Antibody substitutions against a DUF1722 domain-containing protein

How does an antibody hold a surface where charged and greasy side chains lie side by side? This largely helical site, on a DUF1722 domain-containing protein from Bacillales, mixes glutamates, lysines and arginines with aliphatic and aromatic groups. Every polar group that a binder covers gives up water and needs something in return.

Target sequence: MDQKKTEILWREEKYNVMFHSQNYYNKIRQTMKNKAAYEEISALIEQALNLTPTEGSMRNACQHMWGYFKKVATEEEKKQYEQLIQTSSFSELLTFLRQLAEKYGVTYLLESRVLER

Starting antibody Fv: VH: EVQLVQSGAEVKKPGASVKVSCKASGYDLYGDYIHWVRQAPGQGLEWIGGIRAHRGKTKYRQKFQGRVTMTADTSTSTVYMELSSLRSEDTAVYYCARDPYQVYDPYSSWKLDVWGQGTLVTVSS VL: DVQVTQSPSSLSASVGDRVTITCRSSQSALYLSGRNRLSWYLHKPGKAPQLLIYEASNRASGVPDRFSGSGSGTDFTLTISSLQPEDFATYYCMQSNPTTATFGQGTKVEIK

Modelled complex:
């Protein structure tokens, strides 16, 4: 399996893994630095996605994705983000982040599996 | 060398469907978007839609919603565009074009850098 | 829907002439990165279109230096500094967003 396919897989699953487990996110990041094979990375991703997300892991992933919009979002968008994250409304927050990615042209997020409802 | 090779010309009657293939050679279609663009006689270029091959995810121009279906077979590096309920206005040369996936560019825009040779579809009574 | 209008629709020119084609969009092509989602294509009858310029001003691989793009937001220009015999063609701009793409109506450059 070539490195390009592995990098595409990780790019698409990175925030989904983070949404489920920061520990797996860190482990896979390190494993990617060692240029591991596609099969090894795929297996680690599968293990991560089998975990039940915690409020903490969901919040952390959403905060990282929000980082793309922090400096460009309108005051109304910032207020909506703050309401959704403070009320732990993560399903609605993922929908909102997808809408922002479309509005602001953030291809990286649009291709992330966690934002594909 | 990256190439997109399309299926041959088609003659169809109004109301029929046509399915045009686009096969990538010289590279793996995995990750890239394939777009379809047509040119009717005497007209300009018109974007129809696109598909991301390994995910099967599609986007269609609203005008074609309900009449166009795009699919991909990554094992053969081939994408397909099917246009149904054909009308004489659908007579055109249909092109597929690659929009390369840029793994390290989070803000990449569409750029259609490799094109197929075109497929003439003629719709006539 | 985004509307994209080119000017002029056609022009006649001689080899060596400077040619300028404009593209105007109903919506801004300027996105978060400071990059414009606008590209230029050359199309000759019987041939596939060819990418010339992407992101308003970047020449595609193998495109001669006489082609340049400029502009931002809603107004863009393709310039051919010294027209060559192989440059007689129809030119299209294309604006995209994450969900769709729109071509201008085209500008035919003909030999005078």
């Amino acid at each position: 399996m070539d490195q390009k396919k592995t990098e595409i897989l990780w790019r698409e699953e990175k925030y989904n893994v983070m949404f489920h487990s920061q520990n797996y996110y860190n482990k896979i990041r390190q494993t990617m630095k060692n240029k591991a094979a596609y099969e090894e990375i795929s297996a680690l991703i599968e293990q991560a996605l089998n975990l039940t997300p915690t409020e903490g892991s969901m919040r952390n992933a959403c905060q990282h994705m929000w980082g793309y919009f922090k400096k460009v979002a309108t005051e109304e968008e910032k207020k909506q983000y703050e309401q959704l994250i403070q009320t732990s409304s993560f399903s609605e927050l993922l929908t909102f982040l997808r809408q922002l990615a479309e509005k602001y042209g953030v291809t990286y997020l649009l291709e992330s599996r966690v934002l594909e409802r | 060398e990256v190439q997109l090779v399309q299926s041959g010309a088609e003659v169809k009657k109004p109301g029929a469907s046509v399915k045009v293939s686009c096969k990538a050679s010289g590279y793996d279609l995995y990750g890239d978007y394939i777009h379809w663009v047509r040119q009717a006689p005497g007209q300009g270029l018109e974007w129809i839609g696109g598909i991301r091959a390994h995910r099967g995810k599609t986007k269609y121009r609203q005008k074609f919603q309900g009449r166009v279906t795009m699919t991909a077979d990554t094992s053969t590096s081939t994408v397909y565009m099917e246009l149904s309920s054909l009308r004489s206005e659908d007579t055109a040369v249909y092109y597929c074009a690659r929009d390369p996936y840029q793994v390290y560019d989070p803000y990449s825009s569409w750029k259609l850098d490799v094109w197929g040779q075109g497929t003439l579809v003629t719709v006539s009574s | 829907d985004v509307q994209v209008t080119q000017s002029p629709s056609s022009l006649s020119a001689s080899v060596g002439d400077r040619v300028t084609i404009t593209c105007r969009s109903s919506q801004s092509a300027l996105y978060l990165s400071g990059r414009n989602r606008l590209s230029w294509y050359l199309h000759k009858p019987g041939k596939a279109p060819q990418l010339l310029i992407y992101e308003a001003s970047n020449r595609a691989s193998g495109v001669p230096d006489r082609f340049s793009g400029s502009g931002s937001g809603t107004d863009f220009t393709l310039t051919i500094s010294s027209l060559q015999p192989e440059d007689f063609a129809t030119y299209y701009c294309m604006q995209s967003n994450p969900t769709t793409a729109t071509f201008g109506q085209g500008t035919k450059v003909e030999i005078k």

All structures and outcomes here are predictions, with no measured affinity behind them. Numbering runs sequentially along each chain. Antibody residues are marked heavy or light, and all others belong to the target. Each trial is made from, and compared with, the working design, the best so far.

1. Q: How do heavy R55N and heavy Y104S together alter recognition of the target? A: Predicted recognition is about the same. In CDR-H2, heavy R55 forms salt bridges with target E12 and E116, whereas the short, neutral asparagine only grazes E12. In CDR-H3, heavy Y104 lies against target E7 and hydrogen-bonds to it, while serine merely brushes R11. The contacts do not explain why these losses cost so little. Neither substitution is kept.

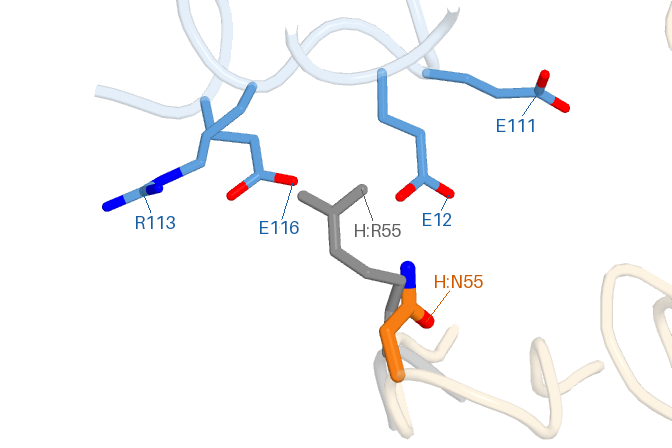
Heavy R55N, with the old side chain in gray, the new in orange, and target E12, E111, R113 and E116 in blue. These views use one predicted model apiece and draw its polar contacts as dashes; a bond that most other predictions lack is treated as absent in the text.

2. Q: Is heavy Y101N an upgrade? A: No, it is modelled as a sidegrade. This CDR-H3 tyrosine rests against target I8, R11 and E111, hydrogen-bonding to R11 and E111. Asparagine preserves those bonds and the I8 contact, and adds a backbone hydrogen bond with K4. Nearby, heavy R52 gains a salt bridge to E111, and heavy V103 meets R11. A small amide apparently covers the ring's polar duties. The tyrosine stays.

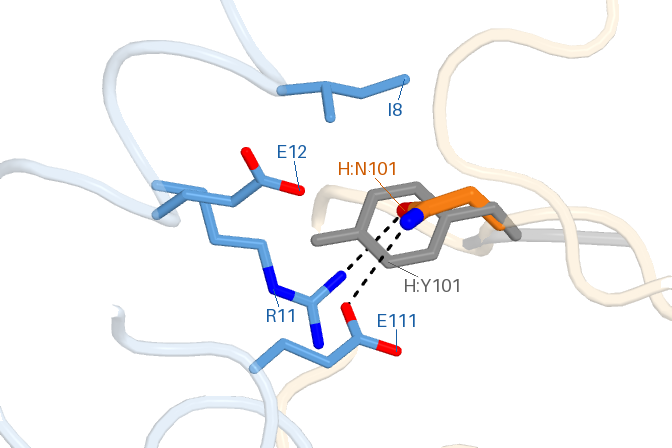
Heavy Y101N beside target I8, R11, E12 and E111.

3. Q: Would light Y31R tighten or loosen the grip on the target? A: Loosen it, by prediction. The CDR-L1 tyrosine lies across target Y104 and G105, while arginine hardly reaches Y104. Light P98 picks up contact with G105, but a broad ring probably covers this helix end better than a flexible, charged chain does. The substitution is dropped.

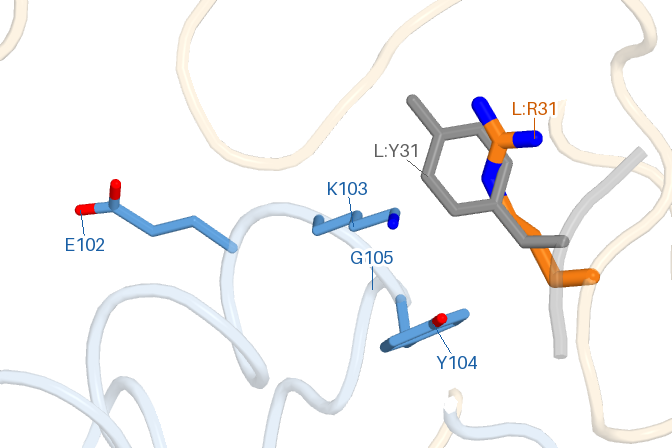
Light Y31R with target E102, K103, Y104 and G105.

4. Q: What do heavy L29F and heavy A53V do to recognition? A: Predicted recognition improves. Neither position, in CDR-H1 and CDR-H2 respectively, has lasting contact with the target before or after. Elsewhere, heavy R52 gains a salt bridge to target E111, and heavy Y101 loses its hydrogen bond to that glutamate. The larger hydrophobic side chains may settle the loops from within, though we cannot credit either alone. Both enter the working design.

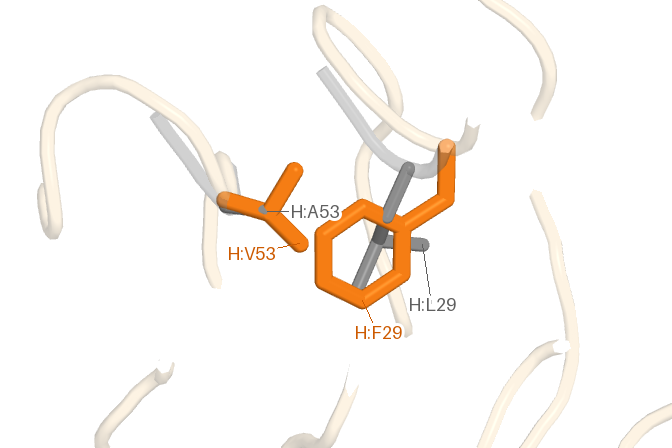
Heavy L29F and heavy A53V, with no target residue near enough to draw.

5. Q: Is heavy D28Y with light L32R an upgrade? A: No, a predicted downgrade. In the working design, heavy D28 of CDR-H1 sits near the like charge of target D2; tyrosine removes that pairing but only skims K5. Light L32 of CDR-L1 nestles against target V72 and Y104. Arginine keeps V72 and hydrogen-bonds to the Y68 backbone, but gives up Y104. Meanwhile, heavy R55 bonds to the E111 backbone, heavy K57 pairs with E116, and heavy R52 loses its packing against E111. Charge in a hydrophobic spot is a plausible cause, but the substitutions are not tested separately. Both are discarded.

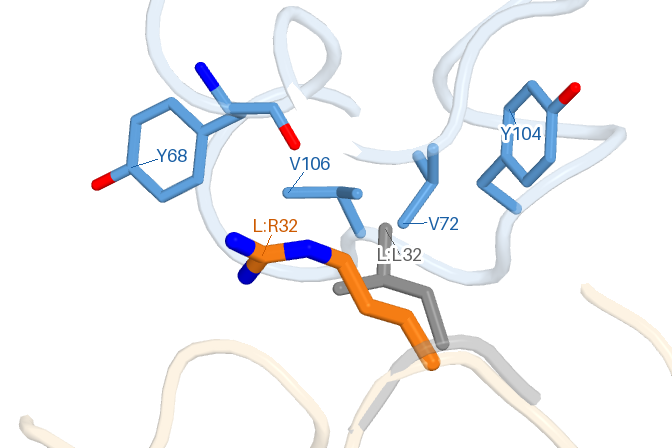
Light L32R among target Y68, V72, Y104 and V106.

6. Q: Would heavy Y107V tighten or loosen the grip? A: It is expected to loosen it. This CDR-H3 tyrosine presses on target V106, whereas valine makes only glancing contact with G105. Light L32 also comes away from target Y104, although heavy Y101 regains its hydrogen bond to E111. Valine is hydrophobic too, so the missing quality seems to be the ring's reach and area. The tyrosine remains.

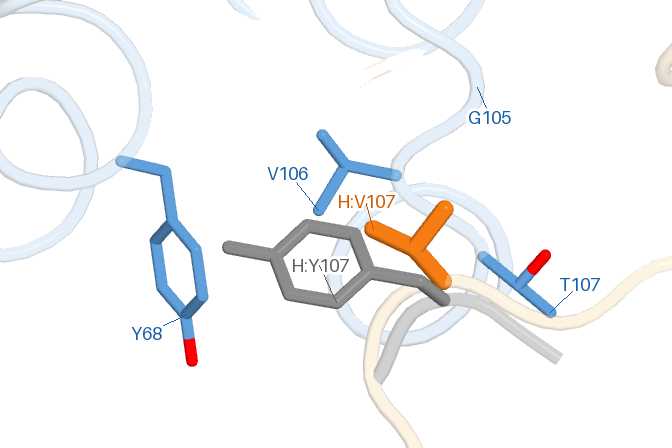
Heavy Y107V near target Y68, G105, V106 and T107.

7. Q: How does light P98R alter recognition? A: Computed recognition worsens. The CDR-L3 proline fits against target E102 and L110. Arginine trades these for contact with T107 and a salt bridge to E111. Light R37 gains contact with G105, and heavy K59 ends up near the like charge of target R98. A salt bridge must pay for displaced water, and here it probably fails to replace a compact, rigid ring. The proline stays.

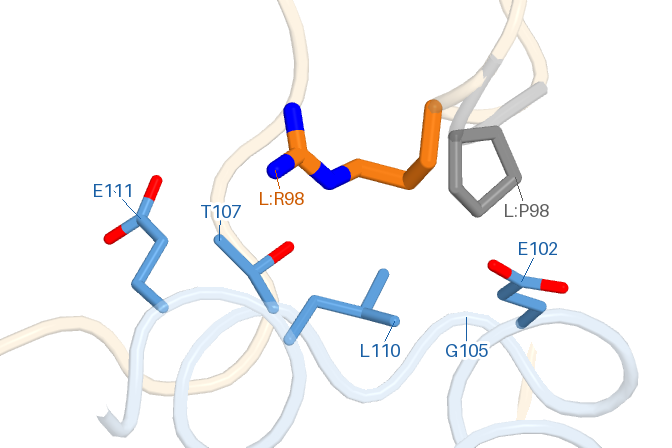
Light P98R with target E102, G105, T107, L110 and E111.

8. Q: Is heavy Y101W an upgrade? A: No, more of a sidegrade in the predictions. Tryptophan keeps the tyrosine's packing against target I8 and R11, but loses the E111 contact and the hydrogen bond to R11. Heavy K57 gains a salt bridge to E116. Tyrosine, asparagine and tryptophan all reach I8 and R11 in some way, which may be all this position requires. The working design is unchanged.

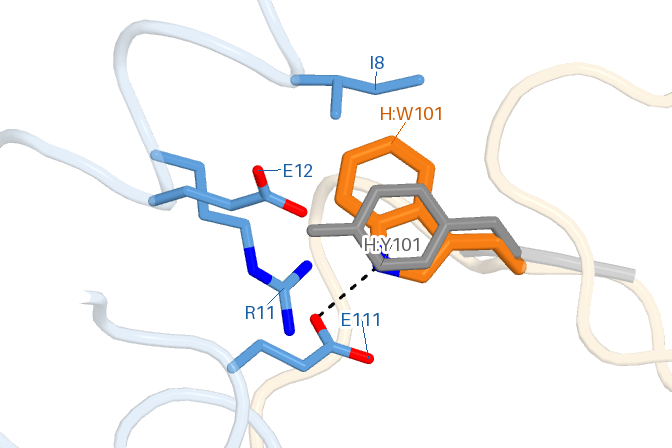
Heavy Y101W beside target I8, R11, E12 and E111.

9. Q: Would heavy Q102D tighten or loosen the grip? A: Likely neither, as modelled. Glutamine and aspartate make the same CDR-H3 backbone hydrogen bond to target R11. Alongside, heavy Y101 recovers its bond to E111, and heavy V103 gains contact with R11. The new charge finds no salt bridge, and a main-chain bond presumably cares little which side chain is attached. Glutamine is retained.

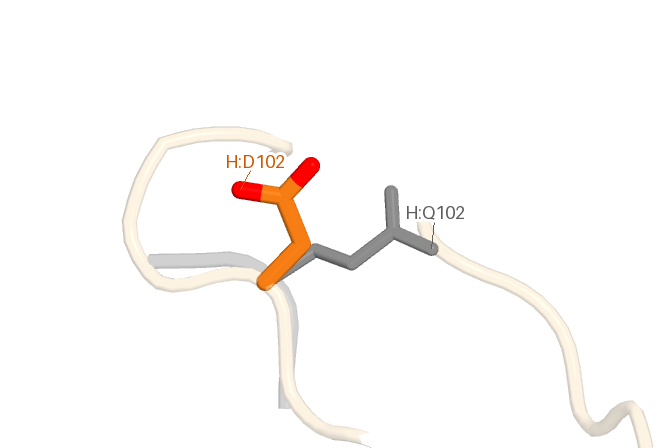
Heavy Q102D, with no target residue close enough to show.

10. Q: How does heavy Y33M change recognition? A: Recognition is predicted to improve. In the working design this CDR-H1 tyrosine only brushes target E111, and methionine has no persistent contact. The neighbours rearrange: heavy R55 hydrogen-bonds to the E111 backbone, heavy K57 forms a salt bridge with E116, and heavy Y101 bonds to E12. Heavy R52 loses its E12 salt bridge and its packing against E111. Replacing a stiff ring with a flexible chain may let the loops meet this acidic patch more comfortably. Methionine joins the working design.

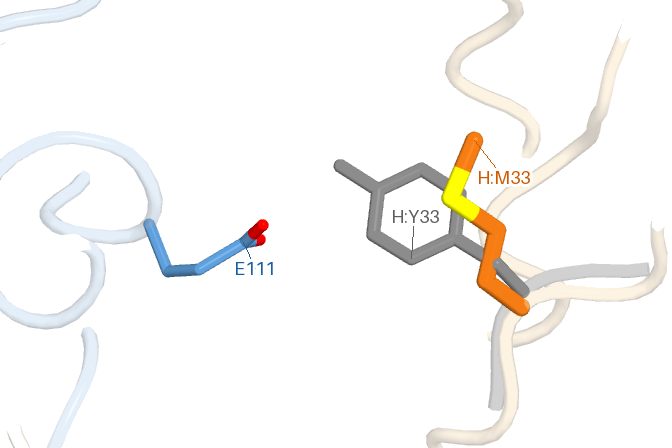
Heavy Y33M and target E111.

11. Q: Is heavy Y104H an upgrade? A: No, a computed sidegrade. Histidine keeps the tyrosine's hydrogen bond to target E7, but the smaller ring no longer rests against that residue. Serine is also tolerated here, albeit alongside another substitution in trial 1, so this position seems undemanding. Histidine is not adopted.

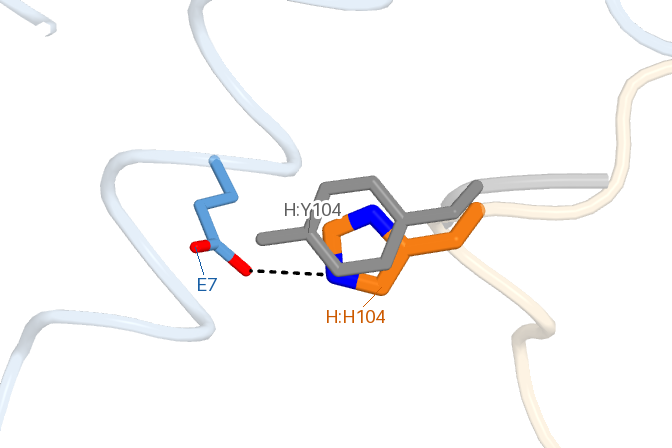
Heavy Y104H next to target E7.

12. Q: Would heavy S108T tighten or loosen the hold? A: Neither, the prediction suggests. Serine and threonine both hydrogen-bond to target T107 through the CDR-H3 backbone, and heavy K57 adds some packing against E116. The extra methyl group appears to fit without finding a partner of its own. Serine stays.

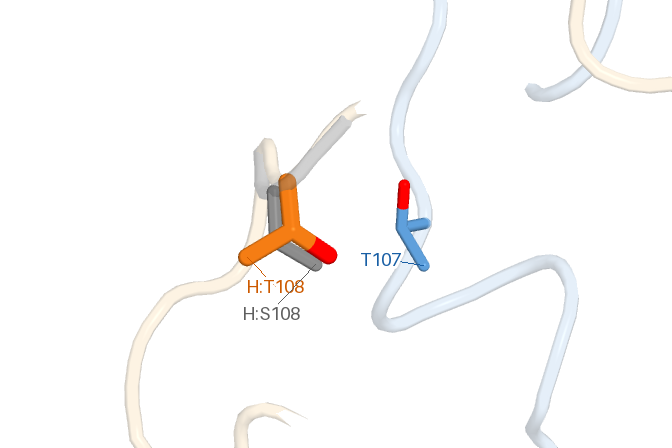
Heavy S108T next to target T107.

13. Q: How does heavy K57R affect recognition? A: Modelled recognition is essentially unchanged. The CDR-H2 lysine pairs with target E116 but lies near the positive target R98. Arginine keeps E116, adds a salt bridge to E111 and escapes the like charge. That looks favorable, so the contacts alone do not account for the tie. Lysine is kept.

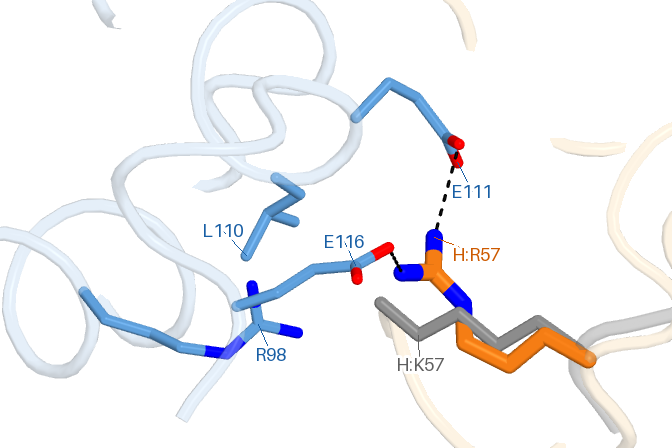
Heavy K57R with target R98, L110, E111 and E116.

14. Q: Is light S33G an upgrade? A: Yes, a predicted upgrade. Neither serine nor glycine at this CDR-L1 position touches the target consistently, but light R37 now settles against target G105. Glycine allows backbone angles that other residues resist, which may help the loop seat its neighbours. The substitution is carried forward.

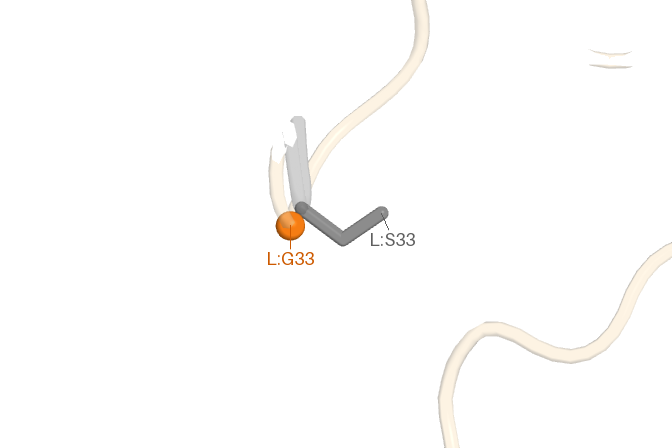
Light S33G, with no target residue within drawing distance.

15. Q: Would heavy P106I tighten or loosen the grip? A: Neither is expected. The CDR-H3 proline leans on target Y108, and its backbone hydrogen-bonds to the backbone of T107 and Y108. Isoleucine preserves all this and reaches Y68, but heavy Y107 loses its own contact with Y68. Heavy Y101 regains a bond to R11. One residue apparently takes over another's packing for little net gain. Proline remains.

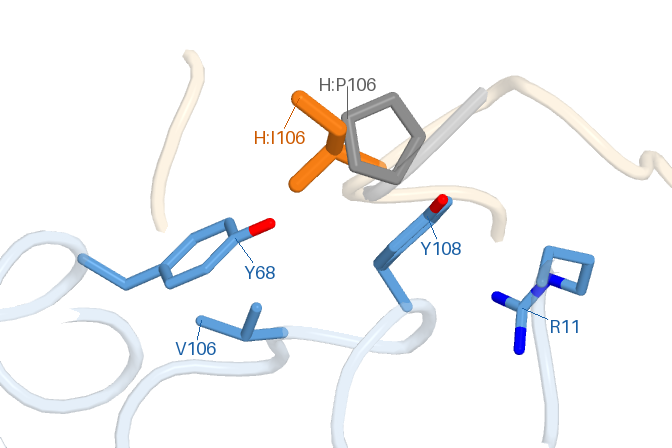
Heavy P106I among target R11, Y68, V106 and Y108.

The best design overall carries heavy L29F, heavy Y33M, heavy A53V and light S33G. It is predicted to be far better than the start, and its interface is modelled with confidence.

Final antibody Fv: VH: EVQLVQSGAEVKKPGASVKVSCKASGYDFYGDMIHWVRQAPGQGLEWIGGIRVHRGKTKYRQKFQGRVTMTADTSTSTVYMELSSLRSEDTAVYYCARDPYQVYDPYSSWKLDVWGQGTLVTVSS VL: DVQVTQSPSSLSASVGDRVTITCRSSQSALYLGGRNRLSWYLHKPGKAPQLLIYEASNRASGVPDRFSGSGSGTDFTLTISSLQPEDFATYYCMQSNPTTATFGQGTKVEIK

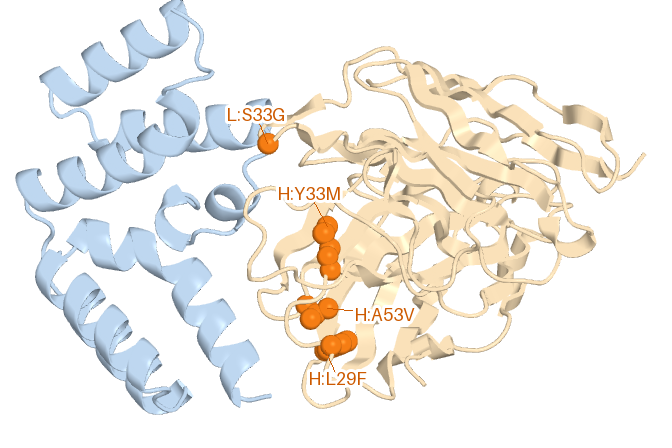
The final complex, with the target pale blue, the antibody pale orange, and side chains that differ from the start as orange spheres.

So what does this target want? The predictions favor a CDR-H3 that binds through its backbone: heavy Q102 and heavy V103 to target R11, heavy P106 to T107 and Y108, and heavy S108 to T107. The side-chain changes tried among these residues make little difference, as do those at heavy 101 and heavy 104.

They are choosier about packing around target E102 to L110. They favor aromatic rings at light 31 and heavy 107, compact proline at light 98 and, less certainly, hydrophobic leucine at light 32. The acidic patch of target E12, E111 and E116 is met by positive heavy R52, heavy R55 and heavy K57, though adding or removing salt bridges there need not change the outcome.

Behind the interface, the predictions favor flexible methionine at heavy 33, glycine at light 33, and the pairing of heavy F29 with heavy V53, probably for their effects on loop shape. They argue against shrinking heavy Y107 to valine, and against trading the light chain's snug packing for arginine, even when it offers a new polar bond.